Side-chain preferences at the interface between a nanobody and YceD

The surface that the nanobody covers on YceD, the large ribosomal RNA subunit accumulation protein of Pseudomonadota, combines acidic helices and strands with exposed hydrophobic side chains, several of them near the C-terminus. None of the binders described here has been made or assayed, and all structures and binding effects are computed.

The target sequence is: MSTNLPETVDAARMLSGRRCFEGSLPISMLPRFAEALERADGEVAYALEFGRDAVGVEFLEIRAQCAPWLTCQRTLEPYQHPLDVLQRLGLIRKESDEAGLPEGYEPLLLPEDRQLHPRDLIEDELILALPLVPARPDAELPPQLAGAAEAEPEAKPNPFAALAALKKN

The starting nanobody is: EVQLVESGGGLVQTGGSLRLSCTASGSLSRFFAMGWYRQVPGTQYELVAGITIRGSTAYEDSVKGRFTISRDNAKNTLYLQMNSLKPEDTGMYYCAGLINMFKISSWGQGTQVTVSS

Here is the predicted structure of the unmutated complex.
């Protein structure tokens, strides 16, 4: 792993310098992501880019790739689920600025001190990319149809819908 | 397991304000989303306000414009600022959060908010 990913970065400095970071991290260094997995083996290949788009919107773009071990809910056996996340985050200073972001951007509200934690941001995007119901792609097809395309996994969950579904028990 | 403890409830007059606090035993940055919930006795819990790790917020329609959810990561504390309180805001208020789609935090004991006429 050739990463020297800083623990914290100043968003204004990163944007001014149009900074890019790339490397790899062990999944074991991403504890919130690892808790959702069958096991914490493997690494995440990442790329982060700070910049401004053509109309001046400040962004952080995150690419993250890994193949975490999940438990297939149809077979109850472990399998590797490939993830390839690409998300552009519009860096906003107040909640009202969210409405002005271009399509395809998700908001990231900058803290008052403008300090970001790149590892946590990568981890957040990976957590949001996990399927709600993990299933091996080939688990849904009869053997005589080997090689047939698997149905697309469920769409990425809405965090507010997930909060609304929590039950006190 | 992250423990969450609510405080700041009390008795207040209609039109008054309260600020609820939810202190976590660990870093709030471990939650991809958090929320404040309330329960009027005999009803189901309802999500009153939510905030994501990215800072986006959402509010139940009846509190929009009056309540503000926020967090202070340095203090590991989630807040709910409640202004222009009404008797229908009376209830037990709880905080909770999601570590991921498969694992939820514990619920605390809650903090009572009572709004008198």
């Amino acid at each position: 792993m050739s990463t020297n990913l800083p623990e914290t970065v100043d968003a204004a400095r990163m944007l001014s310098g149009r900074r890019c970071f790339e490397g790899s991290l062990p999944i074991s260094m991403l504890p919130r992501f690892a808790e959702a997995l069958e096991r914490a083996d493997g690494e995440v290949a990442y790329a982060l880019e700070f910049g401004r788009d053509a109309v001046g919107v400040e962004f952080l773009e995150i690419r993250a790739q890994c193949a975490p071990w999940l438990t297939c809910q149809r077979t109850l056996e472990p399998y590797q689920h490939p993830l390839d996340v690409l998300q552009r985050l519009g860096l906003i200073r107040k909640e009202s600025d969210e409405a002005g972001l271009p399509e395809g951007y998700e908001p990231l509200l900058l803290p008052e001190d403008r300090q970001l934690h790149p590892r946590d941001l990568i981890e957040d995007e990976l957590i949001l990319a996990l399927p709600l119901v993990p299933a091996r792609p080939d688990a849904e097809l009869p053997p005589q149809l080997a090689g047939a395309a698997e149905a697309e996994p469920e769409a990425k969950p809405n965090p507010f819908a997930a909060l609304a579904a929590l039950k006190k028990n | 397991e992250v423990q969450l403890v609510e405080s700041g409830g009390g008795l207040v007059q209609t039109g008054g304000s309260l600020r609820l606090s939810c202190t976590a035993s660990g870093s709030l940055s471990r939650f991809f989303a958090m929320g404040w919930y309330r329960q009027v006795p005999g009803t189901q819990y309802e999500l009153v306000a939510g905030i994501t790790i990215r800072g986006s917020t959402a509010y139940e329609d009846s509190v929009k414009g009056r309540f503000t959810i926020s967090r202070d990561n340095a203090k590991n504390t989630l807040y709910l600022q409640m202004n222009s309180l009404k008797p229908e805001d009376t209830g037990m208020y709880y905080c909770a959060g999601l570590i991921n789609m498969f694992k939820i935090s514990s619920w605390g004991q809650g903090t009572q908010v009572t709004v008198s006429s």

Residues are numbered sequentially along each chain, without an antibody numbering scheme. In the starting model, the binder's CDR2 reaches the target's Glu95, Glu106 and Glu125, while CDR1 and CDR3 meet the helix bearing Arg32. CDR3 and framework residues together cover the target's Leu163 and Leu166. Each variant is built from, and compared with, the working design, meaning the best design up to that point.

(1) Calculations indicate that S56M and A58M, both in CDR2, favor complex formation. The binder's Ser56 lies against the target's Phe160, whereas Met56 extends to Glu95, Glu98 and Pro107. Met58 keeps the contact that alanine makes with Phe160. The longer, flexible side chains plausibly cover more surface, although their contributions cannot be separated. Both edits enter the working design.

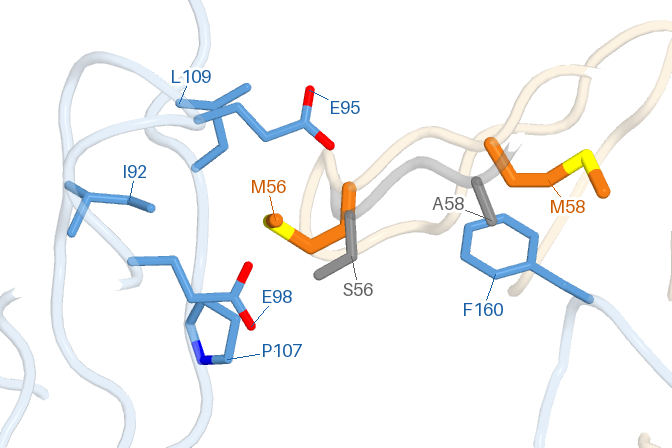
S56M and A58M, with old side chains in gray, new ones in orange and target residues, including Glu95, Pro107 and Phe160, in blue. Each close-up shows one of several predicted models, with close polar atoms joined by dashes; a bond that most other predictions lack is treated as absent in the text.

(2) With S29F in CDR1, the binder is predicted to fall far short of the working design. Its Ser29 hydrogen-bonds to the target's Asp120, and the variant cannot be placed reliably on the target. A phenyl ring cannot replace that bond and may be too bulky here, so serine stays.

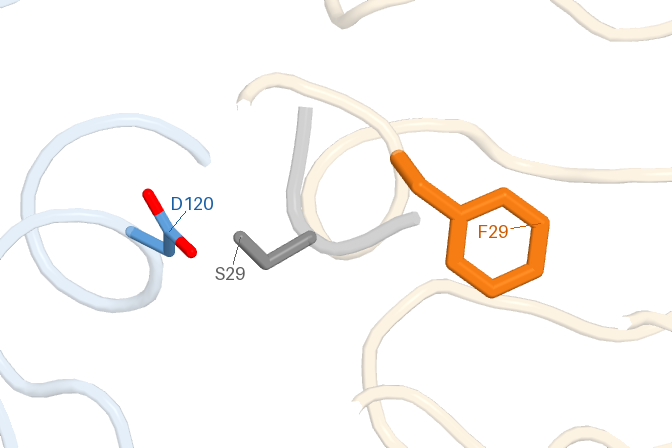
S29F, overlaid on the earlier design's pose, beside the target's Asp120.

(3) The computed effect of N100S with M101V in CDR3 is detrimental. The binder's Asn100 hydrogen-bonds to the backbone of the target's Arg32 and rests on Ile127, while its Met101 contacts the target's Ile127 and Ala162. Shorter side chains may not reach these partners, but the variant's binding geometry is uncertain. Neither edit is kept.

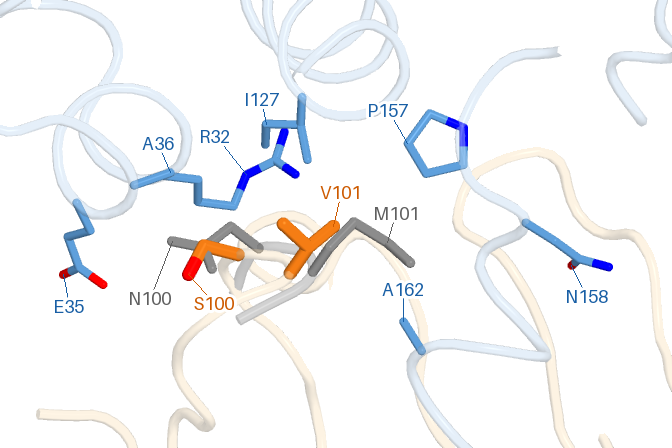
N100S and M101V with the target's Arg32, Ile127 and Ala162.

(4) For G35N in CDR1, the prediction is much weaker binding than in the working design. The binder's Gly35 only grazes the target's Leu163, and no dependable complex emerges with asparagine. A polar amide may be hard to accommodate beside this leucine, and glycine is retained.

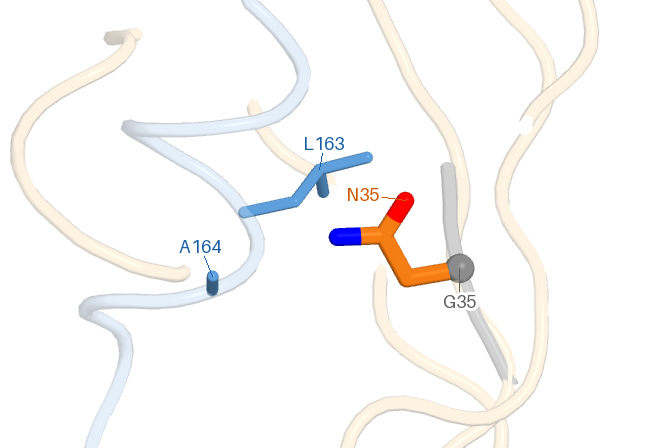
G35N, superimposed on the earlier pose, near the target's Leu163 and Ala164.

(5) In the model, L98F in CDR3 seems strongly unfavorable to binding. The binder's Leu98 nestles against the target's Ala162, Leu163 and Leu166, whereas the variant has no well-defined placement. Since phenylalanine is also hydrophobic, the likely difficulty is the shape of its broad, rigid ring. Leucine remains.

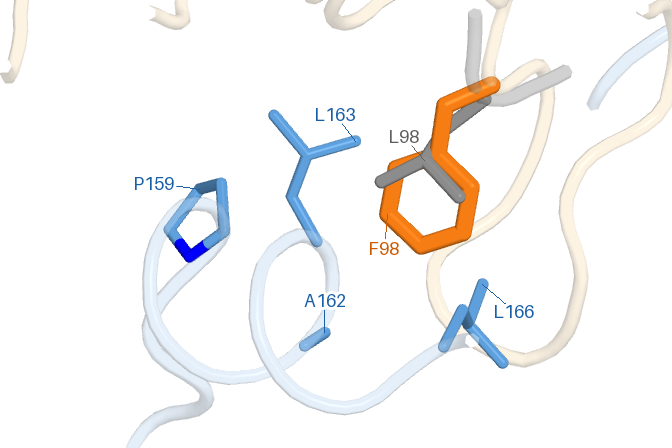
L98F among the target's Pro159, Ala162, Leu163 and Leu166.

(6) In the variant carrying G50T in CDR2 and N100V in CDR3, predicted recognition of the target is far poorer. The binder's Gly50 lightly touches the target's Phe160 and Leu163, where threonine may crowd the interface. Valine also lacks the amide of the binder's Asn100, which bonds to the backbone of the target's Arg32. Without a trustworthy structure, either edit could be responsible, and both are dropped.

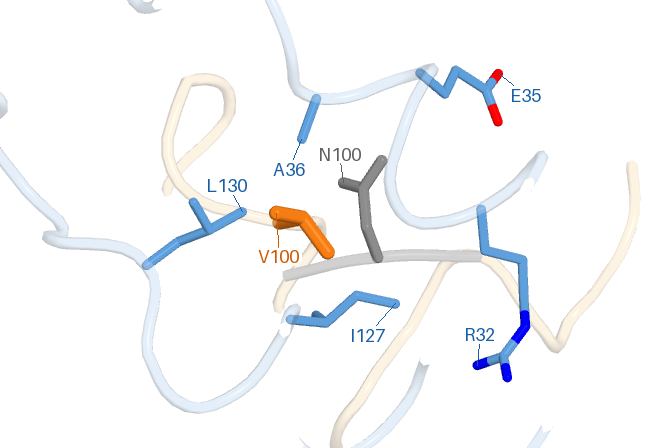
N100V with the target's Arg32, Ala36 and Ile127.

(7) Calculations indicate that T52S in CDR2 together with L98W disfavors complex formation. Serine removes a methyl group from the binder's Thr52, which sits against the target's Pro159 and Phe160, and tryptophan adds bulk where leucine meets the target's Leu163 and Leu166. The new contacts are unresolved, leaving unexplained why the loss is smaller than with L98F. The working design is unchanged.

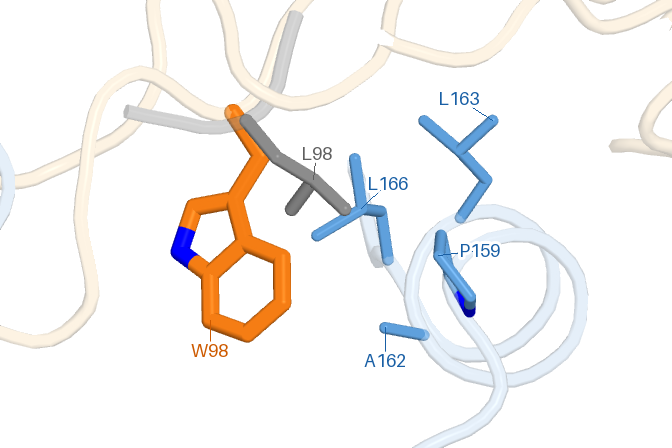
L98W, laid over the earlier pose, with the target's Ala162, Leu163 and Leu166.

(8) With M56S and M58E in place, the binder is expected to underperform the working design. Restoring serine probably forfeits contact with the target's Glu95, Glu98 and Pro107, while glutamate would bring a charge up to the target's Phe160. No reliable bound structure is available to distinguish these effects. Both methionines stay.

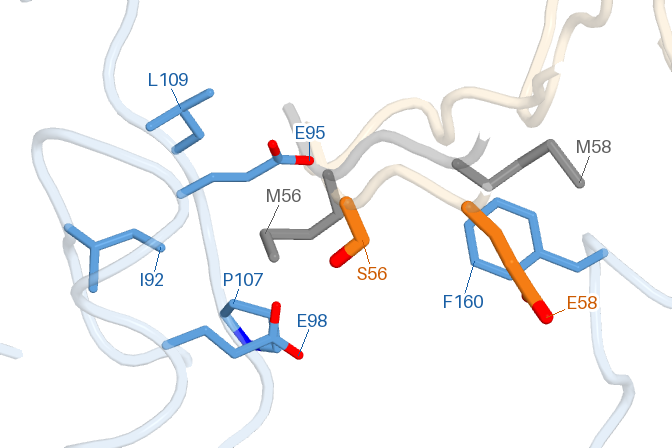
M56S and M58E with the target's Glu95, Glu98, Pro107 and Phe160.

(9) The modelled effect of N100G alone is detrimental to binding. Glycine has no side chain to bond with the backbone of the target's Arg32 or to cover Ile127, and it may also loosen CDR3. Although the variant's position on the target is uncertain, this single edit supports a role for the binder's Asn100, which is kept.

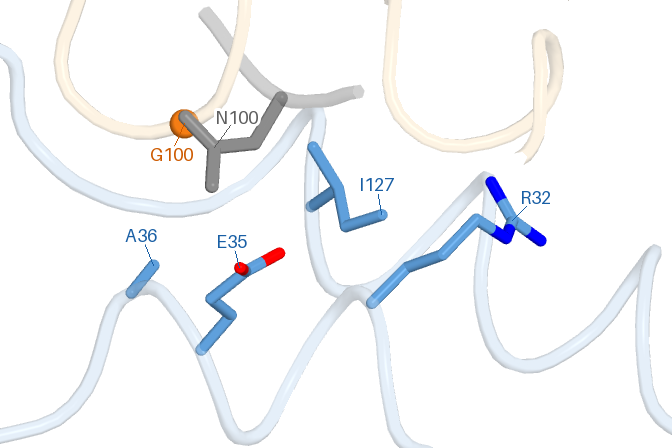
N100G beside the target's Arg32, Glu35, Ala36 and Ile127.

(10) For T57L in CDR2, binding is predicted to weaken. The binder's Thr57 hydrogen-bonds to the target's Glu95 through both backbone and side chain. Leucine yields no convincing complex, perhaps because it offers the carboxylate a hydrocarbon in place of a hydroxyl. The edit is discarded.

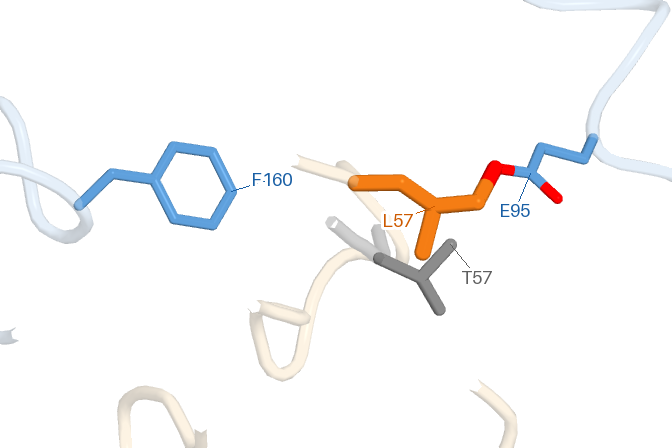
T57L with the target's Glu95 and Phe160.

(11) Placed in the working design, G35A seems highly unfavorable to computed binding. It adds only a methyl group where the binder's Gly35 brushes the target's Leu163, yet no clear binding mode remains. Taken with G35N, this suggests a need for glycine's small size or backbone freedom, which the sparse contacts alone would not reveal. Glycine again stays.

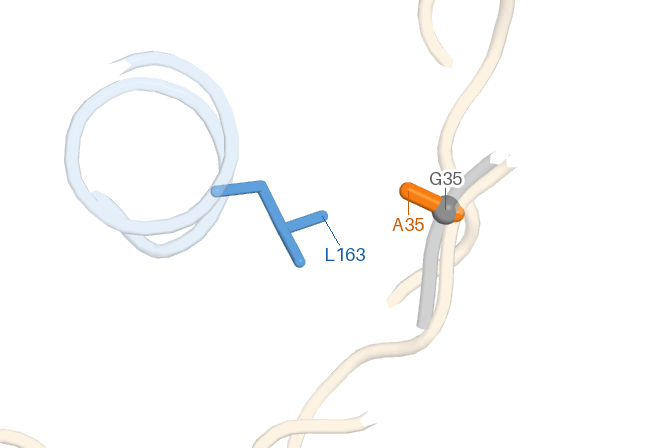
G35A, overlaid on the earlier pose, next to the target's Leu163.

(12) In the variant combining M56S with K103R in CDR3, modelled recognition is poorer. The binder's Lys103 forms a salt bridge with the target's Glu35, and arginine keeps the charge but alters its geometry. Serine again removes the methionine that reaches the target's Glu95, Glu98 and Pro107. The complex is too uncertain to assign the loss, and neither edit is adopted.

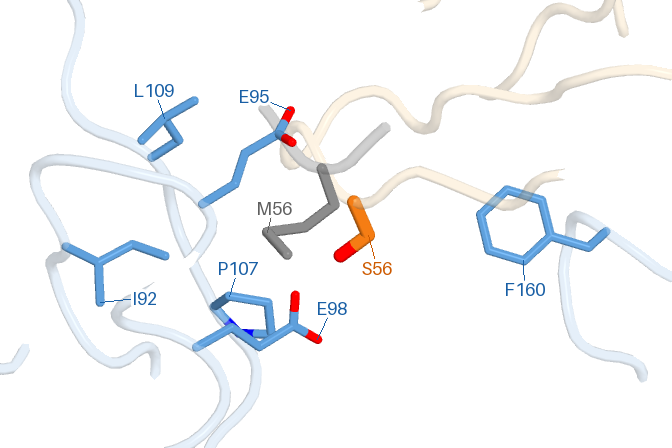
M56S with the target's Glu95, Glu98 and Pro107.

(13) Calculations indicate that I53S in CDR2 favors complex formation. The binder's Ile53 presses a nonpolar side chain against the target's Asp124, whereas Ser53 forms a hydrogen bond with it. A small hydroxyl donor probably suits this acidic helix better. Elsewhere, the binder's Phe102 gains contact with the target's Leu132. I53S joins the working design.

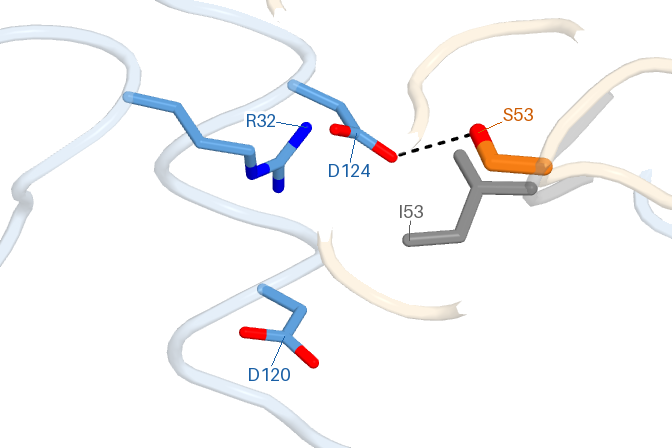
I53S with the target's Arg32, Asp120 and Asp124.

(14) With S29F and M56S together, the binder is predicted to perform far below the new working design. Its Ser29 now only skims the target's Arg32 and Asp120, while its Met56 still lies along the target's Glu95, Glu98 and Pro107. The variant has no credible placement. The outcome resembles that of S29F alone, consistent with poor tolerance of the ring, although M56S may contribute. Both are rejected.

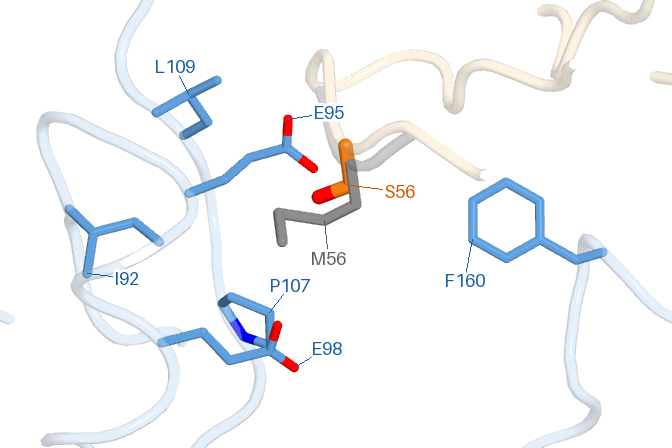
M56S, superimposed on the earlier pose, with the target's Glu95, Glu98 and Pro107.

(15) The predicted effect of M101I in CDR3 is detrimental. The binder's Met101 rests on the target's Pro157 and Ala162, but Ile101 loses these partners and makes only glancing contact with Ile127 and Leu132. Methionine's unbranched reach appears to matter more than hydrophobicity alone, and it is retained.

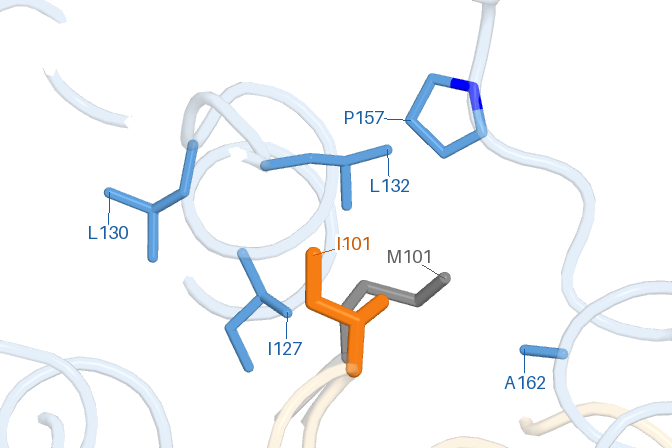
M101I among the target's Ile127, Leu132, Pro157 and Ala162.

(16) For F102Y in CDR3, the prediction is improved binding. The binder's Phe102 contacts the target's Ala36, Leu130 and Leu132. Tyrosine keeps the first two and adds a hydrogen bond to the backbone of the target's Pro131, while the binder's Asn100 gains contact with Ala36. The hydroxyl plausibly anchors the ring at a loop with an available backbone partner. The edit is carried forward.

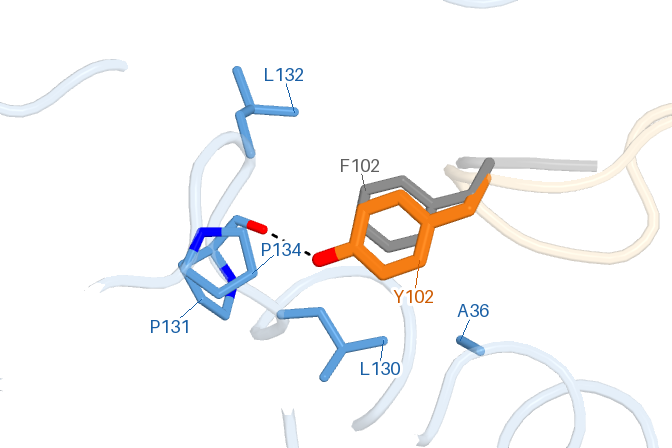
F102Y with the target's Ala36, Leu130, Pro131 and Leu132.

The best design overall carries I53S, S56M, A58M and F102Y. It is predicted to be a far better binder than the starting nanobody, although confidence in its modelled interface is moderate.

Its sequence is: EVQLVESGGGLVQTGGSLRLSCTASGSLSRFFAMGWYRQVPGTQYELVAGITSRGMTMYEDSVKGRFTISRDNAKNTLYLQMNSLKPEDTGMYYCAGLINMYKISSWGQGTQVTVSS

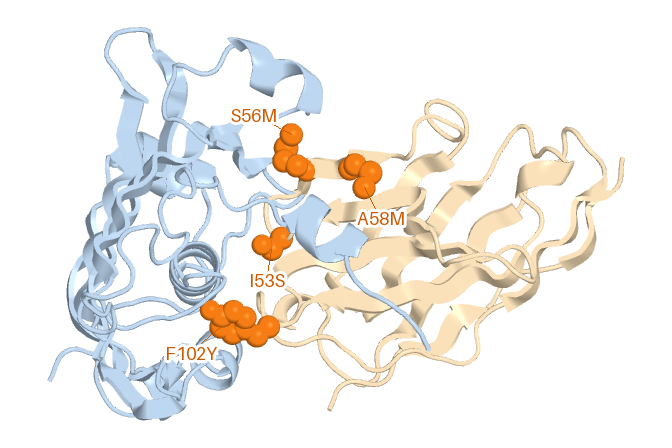
The final complex, with the target in pale blue, the binder in pale orange and side chains that differ from the start as orange spheres.

The predictions favor a binder that offers polar partners to the target's acidic residues: Ser53 for Asp124, Thr57 for Glu95, and the unvaried Arg54 for Glu106 and Glu125. Against the target's hydrophobic C-terminal segment, they favor the binder's Leu98 and a long, flexible Met101, with Met56 and Met58 supported as a pair in CDR2. The binder's Asn100 and Tyr102 each combine packing with a hydrogen bond to the target's backbone. The changes to avoid in the binder are aromatic rings at positions 29 and 98, even a small side chain at Gly35, branching at position 101, and loss of the hydrogen-bonding groups at positions 57 and 100.